Student: How does a binder grip a site where greasy helical side chains sit beside charged ones? The target is the ribosomal processing cysteine protease Prp from Lachnospiraceae, and the binder is a nanobody.

Target: MIRIRVLKNAQAVPVGLRSGGHAGYDQSGFDIICSAVSVLEQNLANSVHALTDARFTCEIDEKTGTFLFQLIDQNDEKAGLLLASCLLGLEAVQEAYGNDYLTITDQEV

Starting nanobody: DVQLQASGGGSVQAGGSLRLSCVASQNTLRFSLMGWYRQVPGSQRERVALIVYQHIFYAGSVEGRFTISRDNAKNSIYLQMNNLKPEDSAVYYCRAFRGTSYWGQGTQVTVSS

Folding the sequences together gives this model.
Amino acid sequence: MIRIRVLKNAQAVPVGLRSGGHAGYDQSGFDIICSAVSVLEQNLANSVHALTDARFTCEIDEKTGTFLFQLIDQNDEKAGLLLASCLLGLEAVQEAYGNDYLTITDQEV
Amino acid sequence: DVQLQASGGGSVQAGGSLRLSCVASQNTLRFSLMGWYRQVPGSQRERVALIVYQHIFYAGSVEGRFTISRDNAKNSIYLQMNNLKPEDSAVYYCRAFRGTSYWGQGTQVTVSS
């Protein structure tokens, strides 16, 4: 199961994304979901870097499958929109393939 | 499970106003997206107005005439529809989304010329 945490500030604004967990490689359709999540997460980091001046941190541990993205400039409009776009994509993956492979929860930071 | 109750539809002449309401059984801040869609018979539902986290979006055909708002204390979203046109006639549905879509039962809006 892949576990996504949406990191929110005190105003309930998304400011980051944490993901982790491991795929069961024998499960039908799981590789597609892992690939979709990975592409959305990489696109988030790449797009904020290329398309905005917002400062952020990004930690990737391929050994554990951990991804952590955090905006430093939490009020940047462009970066905020790119983060919202990524989160909608992740939720669309969850809707399309069901809750058995992907969970999405909020965390206040 | 999430329940959505839409209301406020009715009949009005062109140029008139209506206010739609959607009451959720849970706090509206828990959803990534809430908003309004509309459907005419024989067509797919189309986006009208959305709140996506802190961002608000409108379909081009309603921008400047419709205003979406949220009242978290009442677990509600609203659609203020001003300067209504016959082409705005449809069944209006509210939606909440967080990894699963939840839909209200719809409310009919009829605008006569």
């Amino acid at each position: 199961m892949i576990r996504i945490r949406v990191l929110k500030n005190a105003q309930a604004v998304p400011v980051g994304l944490r993901s982790g967990g491991h795929a069961g490689y024998d499960q039908s359709g799981f590789d597609i979901i892992c690939s979709a999540v990975s592409v959305l997460e990489q696109n988030l980091a790449n797009s904020v870097h290329a398309l905005t001046d917002a400062r952020f941190t990004c930690e990737i541990d391929e050994k554990t499958g951990t991804f952590l993205f955090q905006l430093i400039d939490q009020n940047d409009e462009k970066a905020g929109l790119l983060l919202a776009s990524c989160l909608l994509g992740l939720e669309a993956v969850q809707e399309a393939y069901g809750n058995d492979y992907l969970t999405i929860t909020d965390q206040e930071v | 499970d999430v329940q959505l109750q839409a209301s406020g539809g009715g009949s009005v002449q062109a140029g008139g106003s209506l206010r739609l309401s959607c009451v959720a059984s849970q706090n509206t801040l828990r959803f990534s997206l809430m908003g309004w869609y509309r459907q005419v018979p024989g067509s797919q539902r189309e986006r009208v107005a959305l709140i996506v986290y802190q961002h608000i979006f409108y379909a081009g055909s309603v921008e400047g005439r419709f205003t979406i708002s949220r009242d978290n204390a009442k677990n509600s979203i609203y659609l203020q529809m001003n300067n209504l046109k016959p082409e705005d006639s449809a069944v209006y549905y509210c939606r909440a989304f967080r990894g699963t879509s939840y839909w209200g039962q719809g409310t009919q809006v009829t605008v006569s010329s």

Tutor: It has to cover the nonpolar surface while leaving polar groups with partners or water. The target's helices present L81, A84, L87 and L88 alongside acidic E91 and E95, with K8 and D106 on nearby strands and V13 and P14 in a loop. Numbering runs sequentially along each chain, without an antibody scheme, and mutations always refer to the nanobody. All structures and binding effects here are computed, with nothing measured in the laboratory.

Student: The first candidate is F97→G in CDR3. The phenylalanine rests against the target's L88, E91 and E95. What happens without it?

Tutor: The mutation is predicted to be beneficial, and this becomes the current lead. Glycine makes no lasting contact, and the binder's G99 and S101 lose backbone hydrogen bonds to the target, while its R98 settles against E91. The contacts alone hardly explain the gain, though a more flexible loop may seat that arginine better.

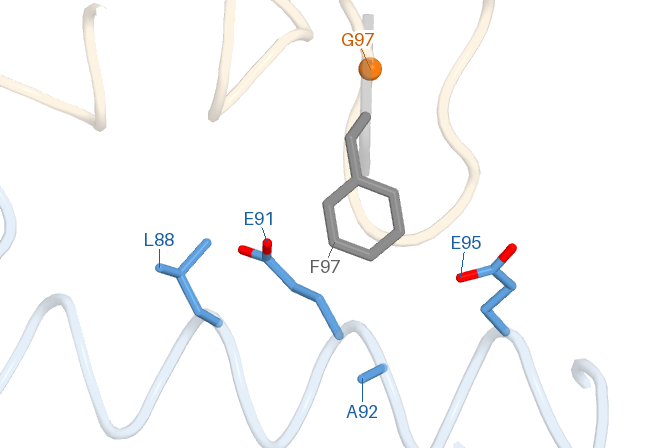
F97→G near target L88, E91, A92 and E95, with the old side chain gray, the new one orange and target residues blue. The close-ups each come from a single predicted structure, whose polar contacts are dashed; the description keeps to bonds found in a majority of the models.

Student: What about F57→L in CDR2, where the ring only grazes the target's L81?

Tutor: Predicted affinity is lower, so F57 stays. Leucine has no steady contact with the target. So faint a contact is a thin explanation, and the ring may also support its own loop.

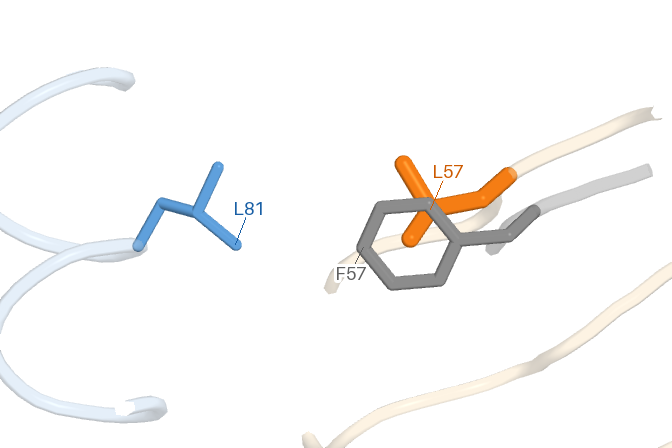
F57→L beside target L81.

Student: Q54→N shortens a CDR2 side chain that lies against the target's V13.

Tutor: That is predicted to be neutral, and the lead keeps Q54. Asparagine still reaches V13, so the extra methylene seems dispensable.

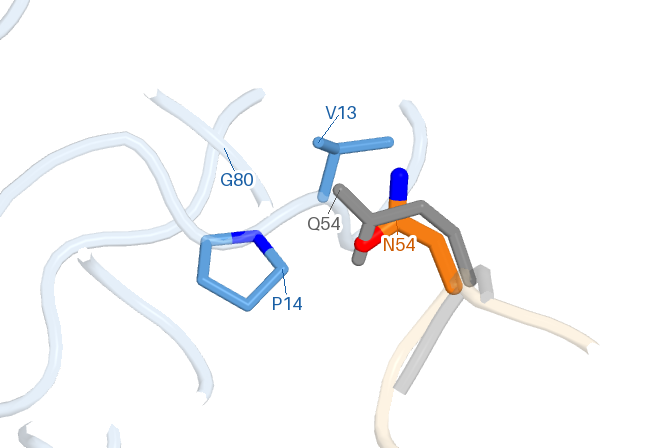
Q54→N with target V13, P14 and G80.

Student: And T100→K? This CDR3 threonine just brushes the target's E95.

Tutor: Predicted affinity is higher, and K100 joins the current lead. Lysine lies more fully against E95. A positive side chain is plausible near a glutamate, but no salt bridge appears, so charge may not be the reason.

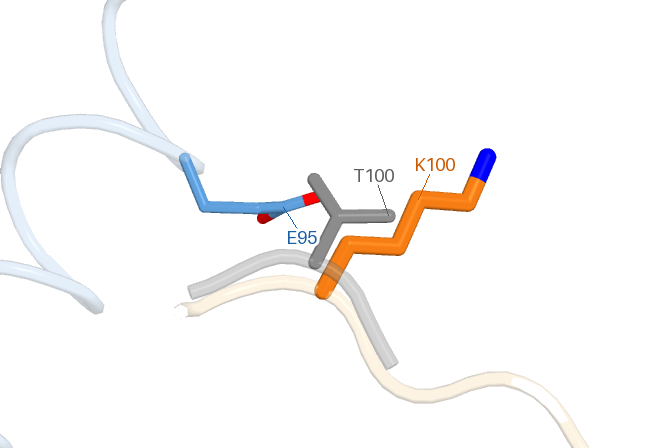
T100→K beside target E95.

Student: Now a pair, Y53→F/R98→H. In CDR2, Y53 covers the target's P14, A84 and L87 and hydrogen-bonds to E91. R98 forms salt bridges with E91 and D106, despite the like charge of the target's K8 nearby.

Tutor: The pair is predicted to be strongly deleterious and is dropped. The complex cannot be modelled with confidence. Phenylalanine lacks the hydroxyl, and histidine is shorter than arginine and mostly uncharged. Both could weaken the hold on E91, but their effects cannot be separated here.

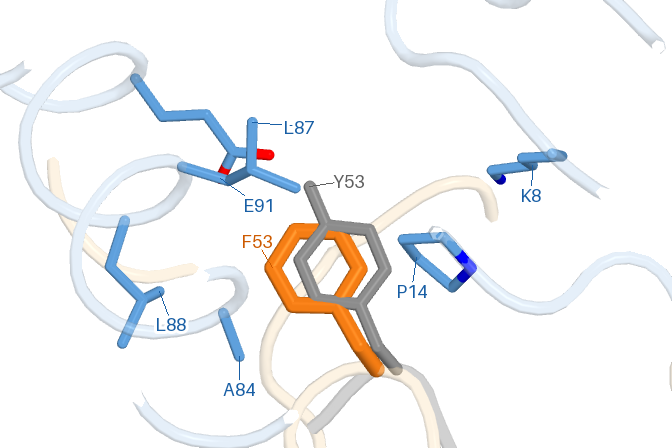
Y53→F with target K8, P14, A84, L87, L88 and E91.

Student: How does G99→D fare? That CDR3 glycine sits at the fringe of the target's E91 and E95.

Tutor: Predicted affinity is far lower, so glycine stays. No reliable binding arrangement emerges. The loop may need glycine's small size or backbone freedom, and a carboxylate near those glutamates could add repulsion.

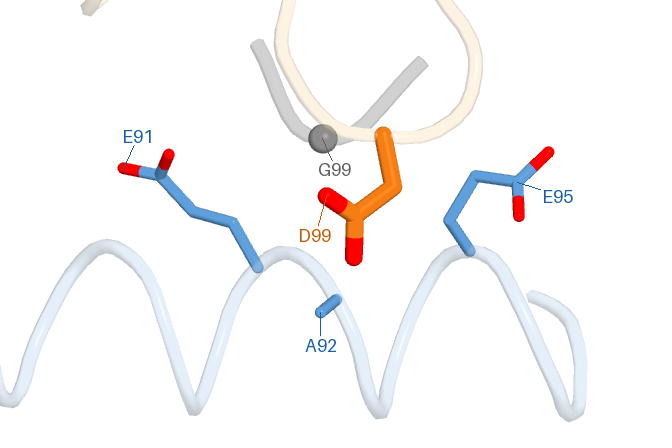
G99→D laid onto the earlier design's pose, with target E91, A92 and E95.

Student: Y53→L puts an aliphatic side chain where tyrosine meets P14, A84, L87 and E91.

Tutor: It is predicted to be severely deleterious, and the lead is unchanged. The nanobody's placement becomes uncertain. Leucine is greasy, but it has neither the flat ring nor a group that can bond to E91, so hydrophobicity alone seems insufficient.

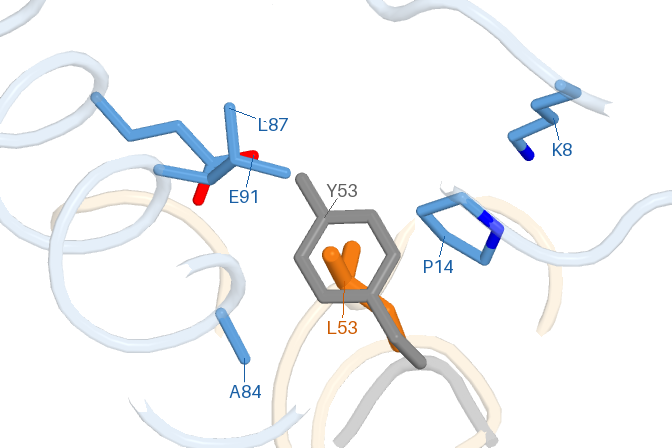
Y53→L with target K8, P14, A84, L87 and E91.

Student: What does K100→G do, removing the lysine that rests on E95?

Tutor: Predicted affinity is about the same, and the lead retains lysine. Glycine only skims E95. Since neither charge nor length seems necessary, the earlier gain may owe more to removing threonine, whose branched side chain restricts the backbone.

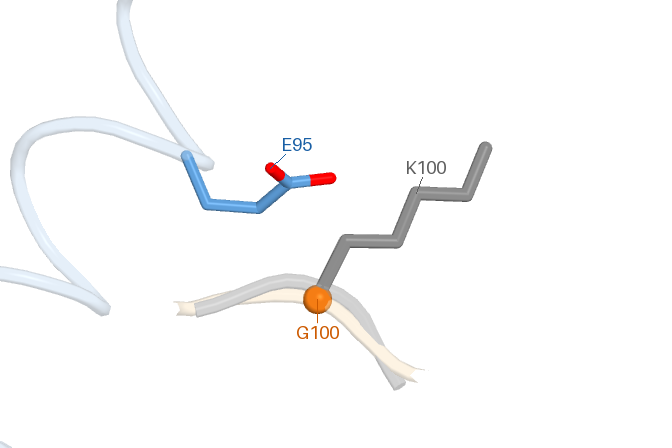
K100→G beside target E95.

Student: Take Y53→L/R98→H, replacing both the ring over the nonpolar patch and the arginine bridging E91 and D106.

Tutor: Predicted affinity falls far below the lead's, and the pair is discarded. There is no dependable model of the complex. Y53→L does that alone, so this says little about histidine, except that it offers no rescue.

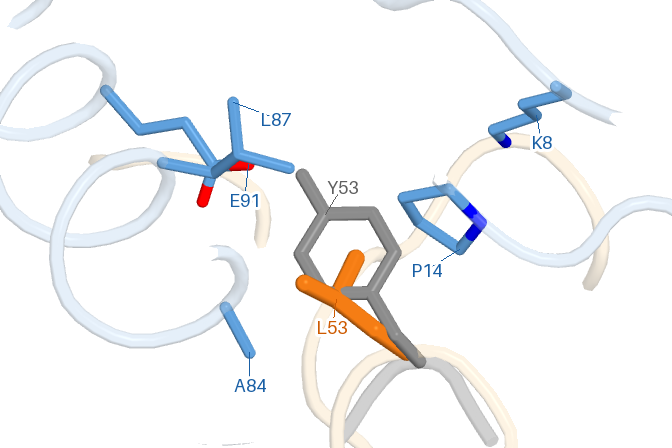
Y53→L laid onto the earlier design's pose, with target K8, P14, A84, L87 and E91.

Student: Y53→D puts a charge where the ring meets P14, A84 and L87, not far from the target's K8.

Tutor: This is predicted to be strongly deleterious, so tyrosine remains. The model finds no convincing fit. Aspartate would probably leave the nonpolar patch poorly covered and face E91 with a like charge.

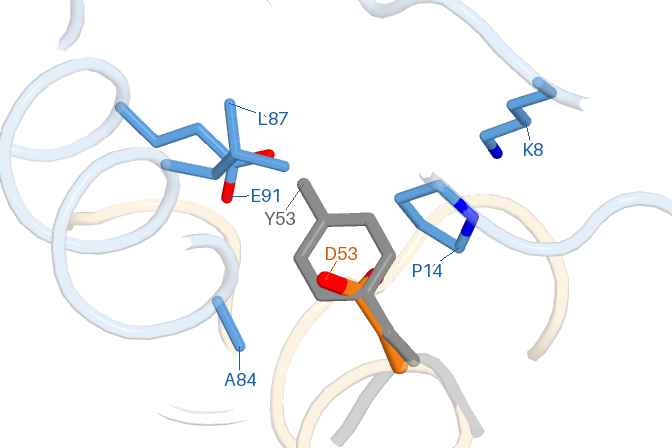
Y53→D with target K8, P14, A84, L87 and E91.

Student: And Y53→S? Serine has a hydroxyl, the group tyrosine offers to E91.

Tutor: Predicted affinity is much lower, and the lead stands. The binding mode is again unresolved. Serine is probably too short to deliver its hydroxyl to the same spot, and it has no ring to cover the patch.

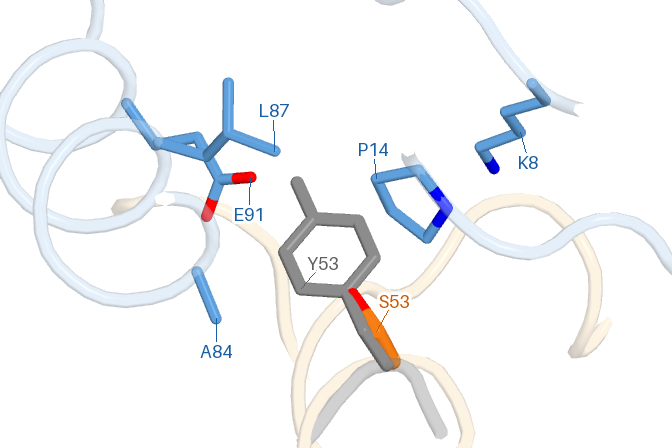
Y53→S laid onto the earlier design's pose, with target K8, P14, A84, L87 and E91.

Student: Consider S32→Y/G99→K. S32 in CDR1 hydrogen-bonds to the target's E91, and G99 lightly touches E91 and E95.

Tutor: Together they are predicted to be heavily deleterious, and neither is kept. No trustworthy complex results. Both add bulk around E91, so crowding is plausible, though this candidate cannot show which matters more.

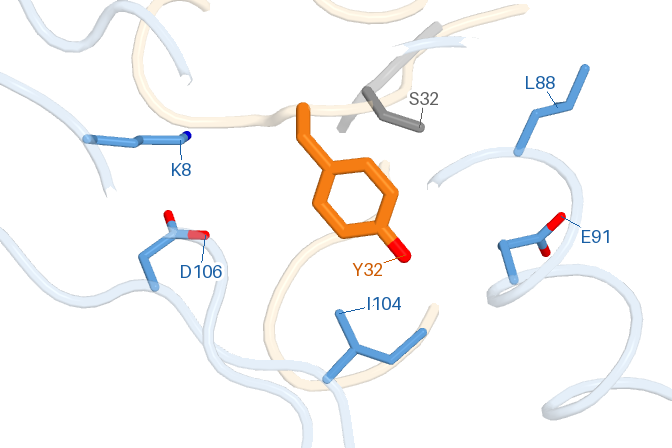
S32→Y with target K8, L88, E91, I104 and D106.

Student: Then what about S32→Y alone, replacing just that hydrogen-bonding serine?

Tutor: Predicted affinity is lower, though less drastically, and S32 stays. Tyrosine leans on L88 and E91, and the binder's G99 and S101 regain backbone hydrogen bonds to E91 and E95, respectively. But the serine's bond is gone, Y53 loses its bond to E91, and V52 and Q54 leave L88 and V13. The ring apparently displaces CDR2. The milder loss also suggests that G99→K adds harm in the pair.

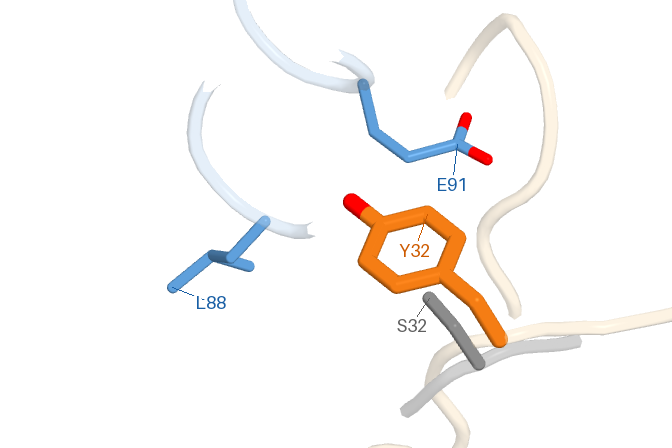
S32→Y with target L88 and E91.

Student: V52→W enlarges a CDR2 residue that sits against the target's L88. How does it do?

Tutor: It is predicted to be strongly deleterious, so valine is retained. The nanobody has no well-defined position on the target. An indole may simply be too large for the space against the helix.

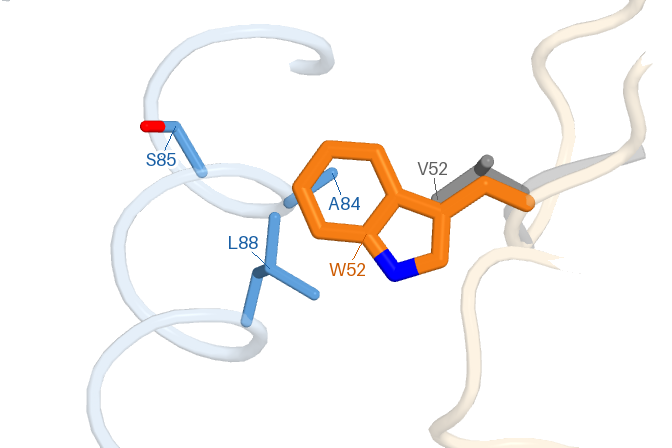
V52→W with target A84, S85 and L88.

Student: Y53→V/K100→Y changes the tyrosine spanning the nonpolar patch and E91, plus the lysine on E95.

Tutor: Predicted affinity drops sharply, and the lead keeps both residues. The modelled complex is unreliable. The other substitutions at 53 make valine the likelier cause, but tyrosine at 100 is not tested alone.

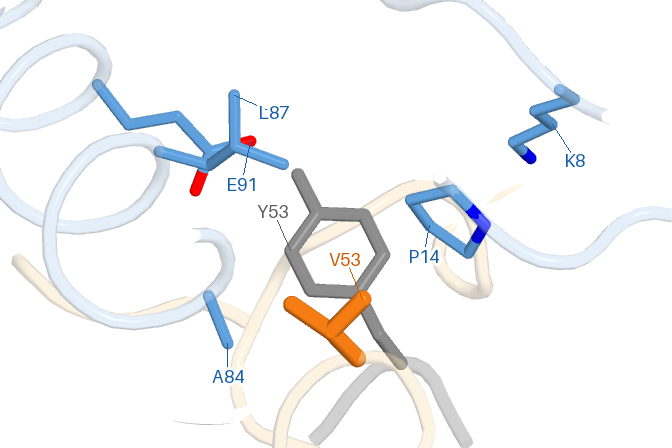
Y53→V with target K8, P14, A84, L87 and E91.

Student: With V52→R, the valine against L88 becomes long and positive. What follows?

Tutor: Much lower predicted affinity, so V52 stays. No credible docking is found. Arginine and tryptophan differ chemically but are both large, which points to limited room. Burying a charge against leucine could cost more still.

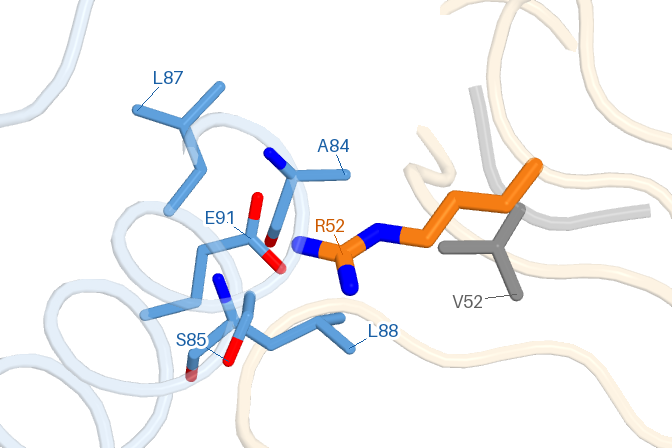
V52→R laid onto the earlier design's pose, with target A84, S85, L87, L88 and E91.

Student: What of M34→L/H55→F? M34 in CDR1 has no steady target contact. In the lead, H55 in CDR2 touches the target's G80 and L81 and hydrogen-bonds to the G80 backbone.

Tutor: The pair is predicted to be beneficial, and both enter the current lead. Phenylalanine gives up the hydrogen bond but covers G80, L81 and now A84, while L34 stays out of contact. A nonpolar ring plausibly suits this stretch of helix, where small residues leave room. Still, L34 could help from within the nanobody, so neither gets sole credit.

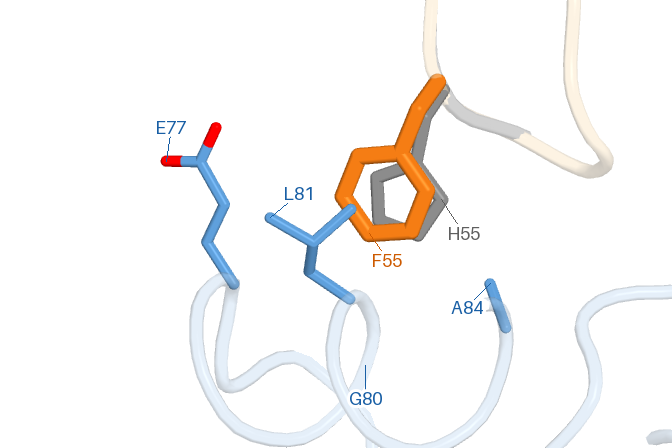
H55→F with target E77, G80, L81 and A84.

Student: G99→M puts an uncharged, flexible side chain on the glycine at the edge of E91 and E95.

Tutor: That is predicted to be very deleterious, and G99 is kept. Methionine reaches the target's Q94, but the binder's K100 loses contact with E95. Acidic, basic and nonpolar replacements all feature in much weaker predictions, which suggests the loop needs glycine itself.

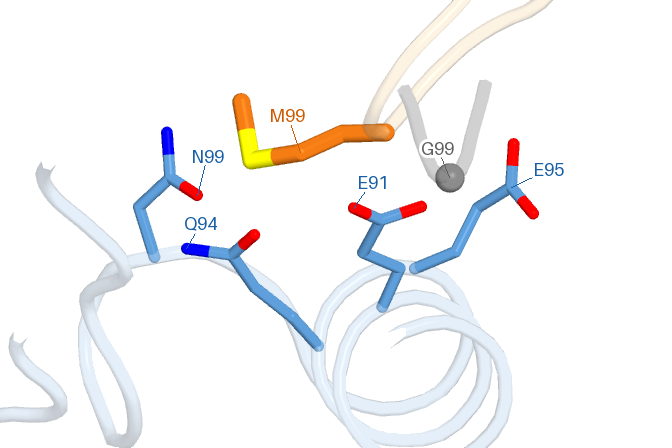
G99→M with target E91, Q94, E95 and N99.

Student: And R98→A, trimming the arginine that pairs with E91 and D106 near K8?

Tutor: Predicted affinity is far lower, so arginine stays. Alanine makes only glancing contact with L88 and E91, the salt bridges vanish, and K100 leaves E95. Those bridges apparently outweigh any repulsion from K8.

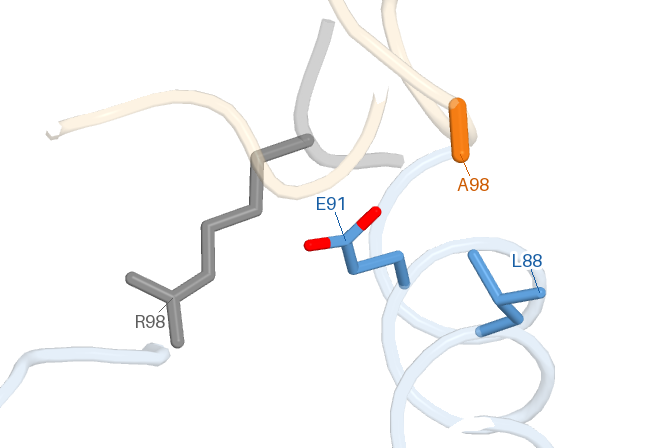
R98→A, with the old binder laid onto the new pose, beside target L88 and E91.

Student: Which design comes out best overall?

Tutor: The one carrying M34→L/H55→F/F97→G/T100→K. Its predicted affinity is far higher than the starting nanobody's, and its interface is modelled with confidence.

Final nanobody: DVQLQASGGGSVQAGGSLRLSCVASQNTLRFSLLGWYRQVPGSQRERVALIVYQFIFYAGSVEGRFTISRDNAKNSIYLQMNNLKPEDSAVYYCRAGRGKSYWGQGTQVTVSS

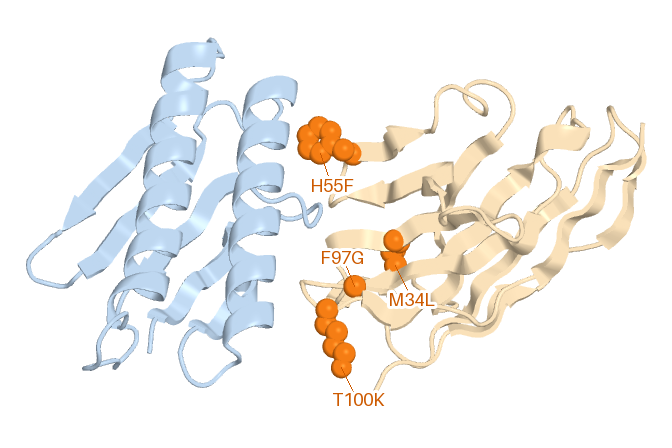
The whole final complex, with the target pale blue, the binder pale orange and side chains that differ from the start as orange spheres.

Student: So what does this target want from a binder?

Tutor: The predictions favor surrounding the target's E91 with polar partners: a small serine at binder position 32, tyrosine at 53, and arginine at 98, which also reaches D106. The tyrosine ring covers P14, A84 and L87 as well. Along the nonpolar helix, they favor compact valine at 52 against L88 and phenylalanine at 55 over G80, L81 and A84, the latter seen only with L34. Phenylalanine at 57 is preferred to leucine.

In CDR3, glycine is favored at 97 and 99. Position 100 accepts lysine or glycine, and 54 glutamine or asparagine. The predictions argue against bulk at 32 or 52, a side chain at 99, and giving up the tyrosine at 53 or the arginine at 98.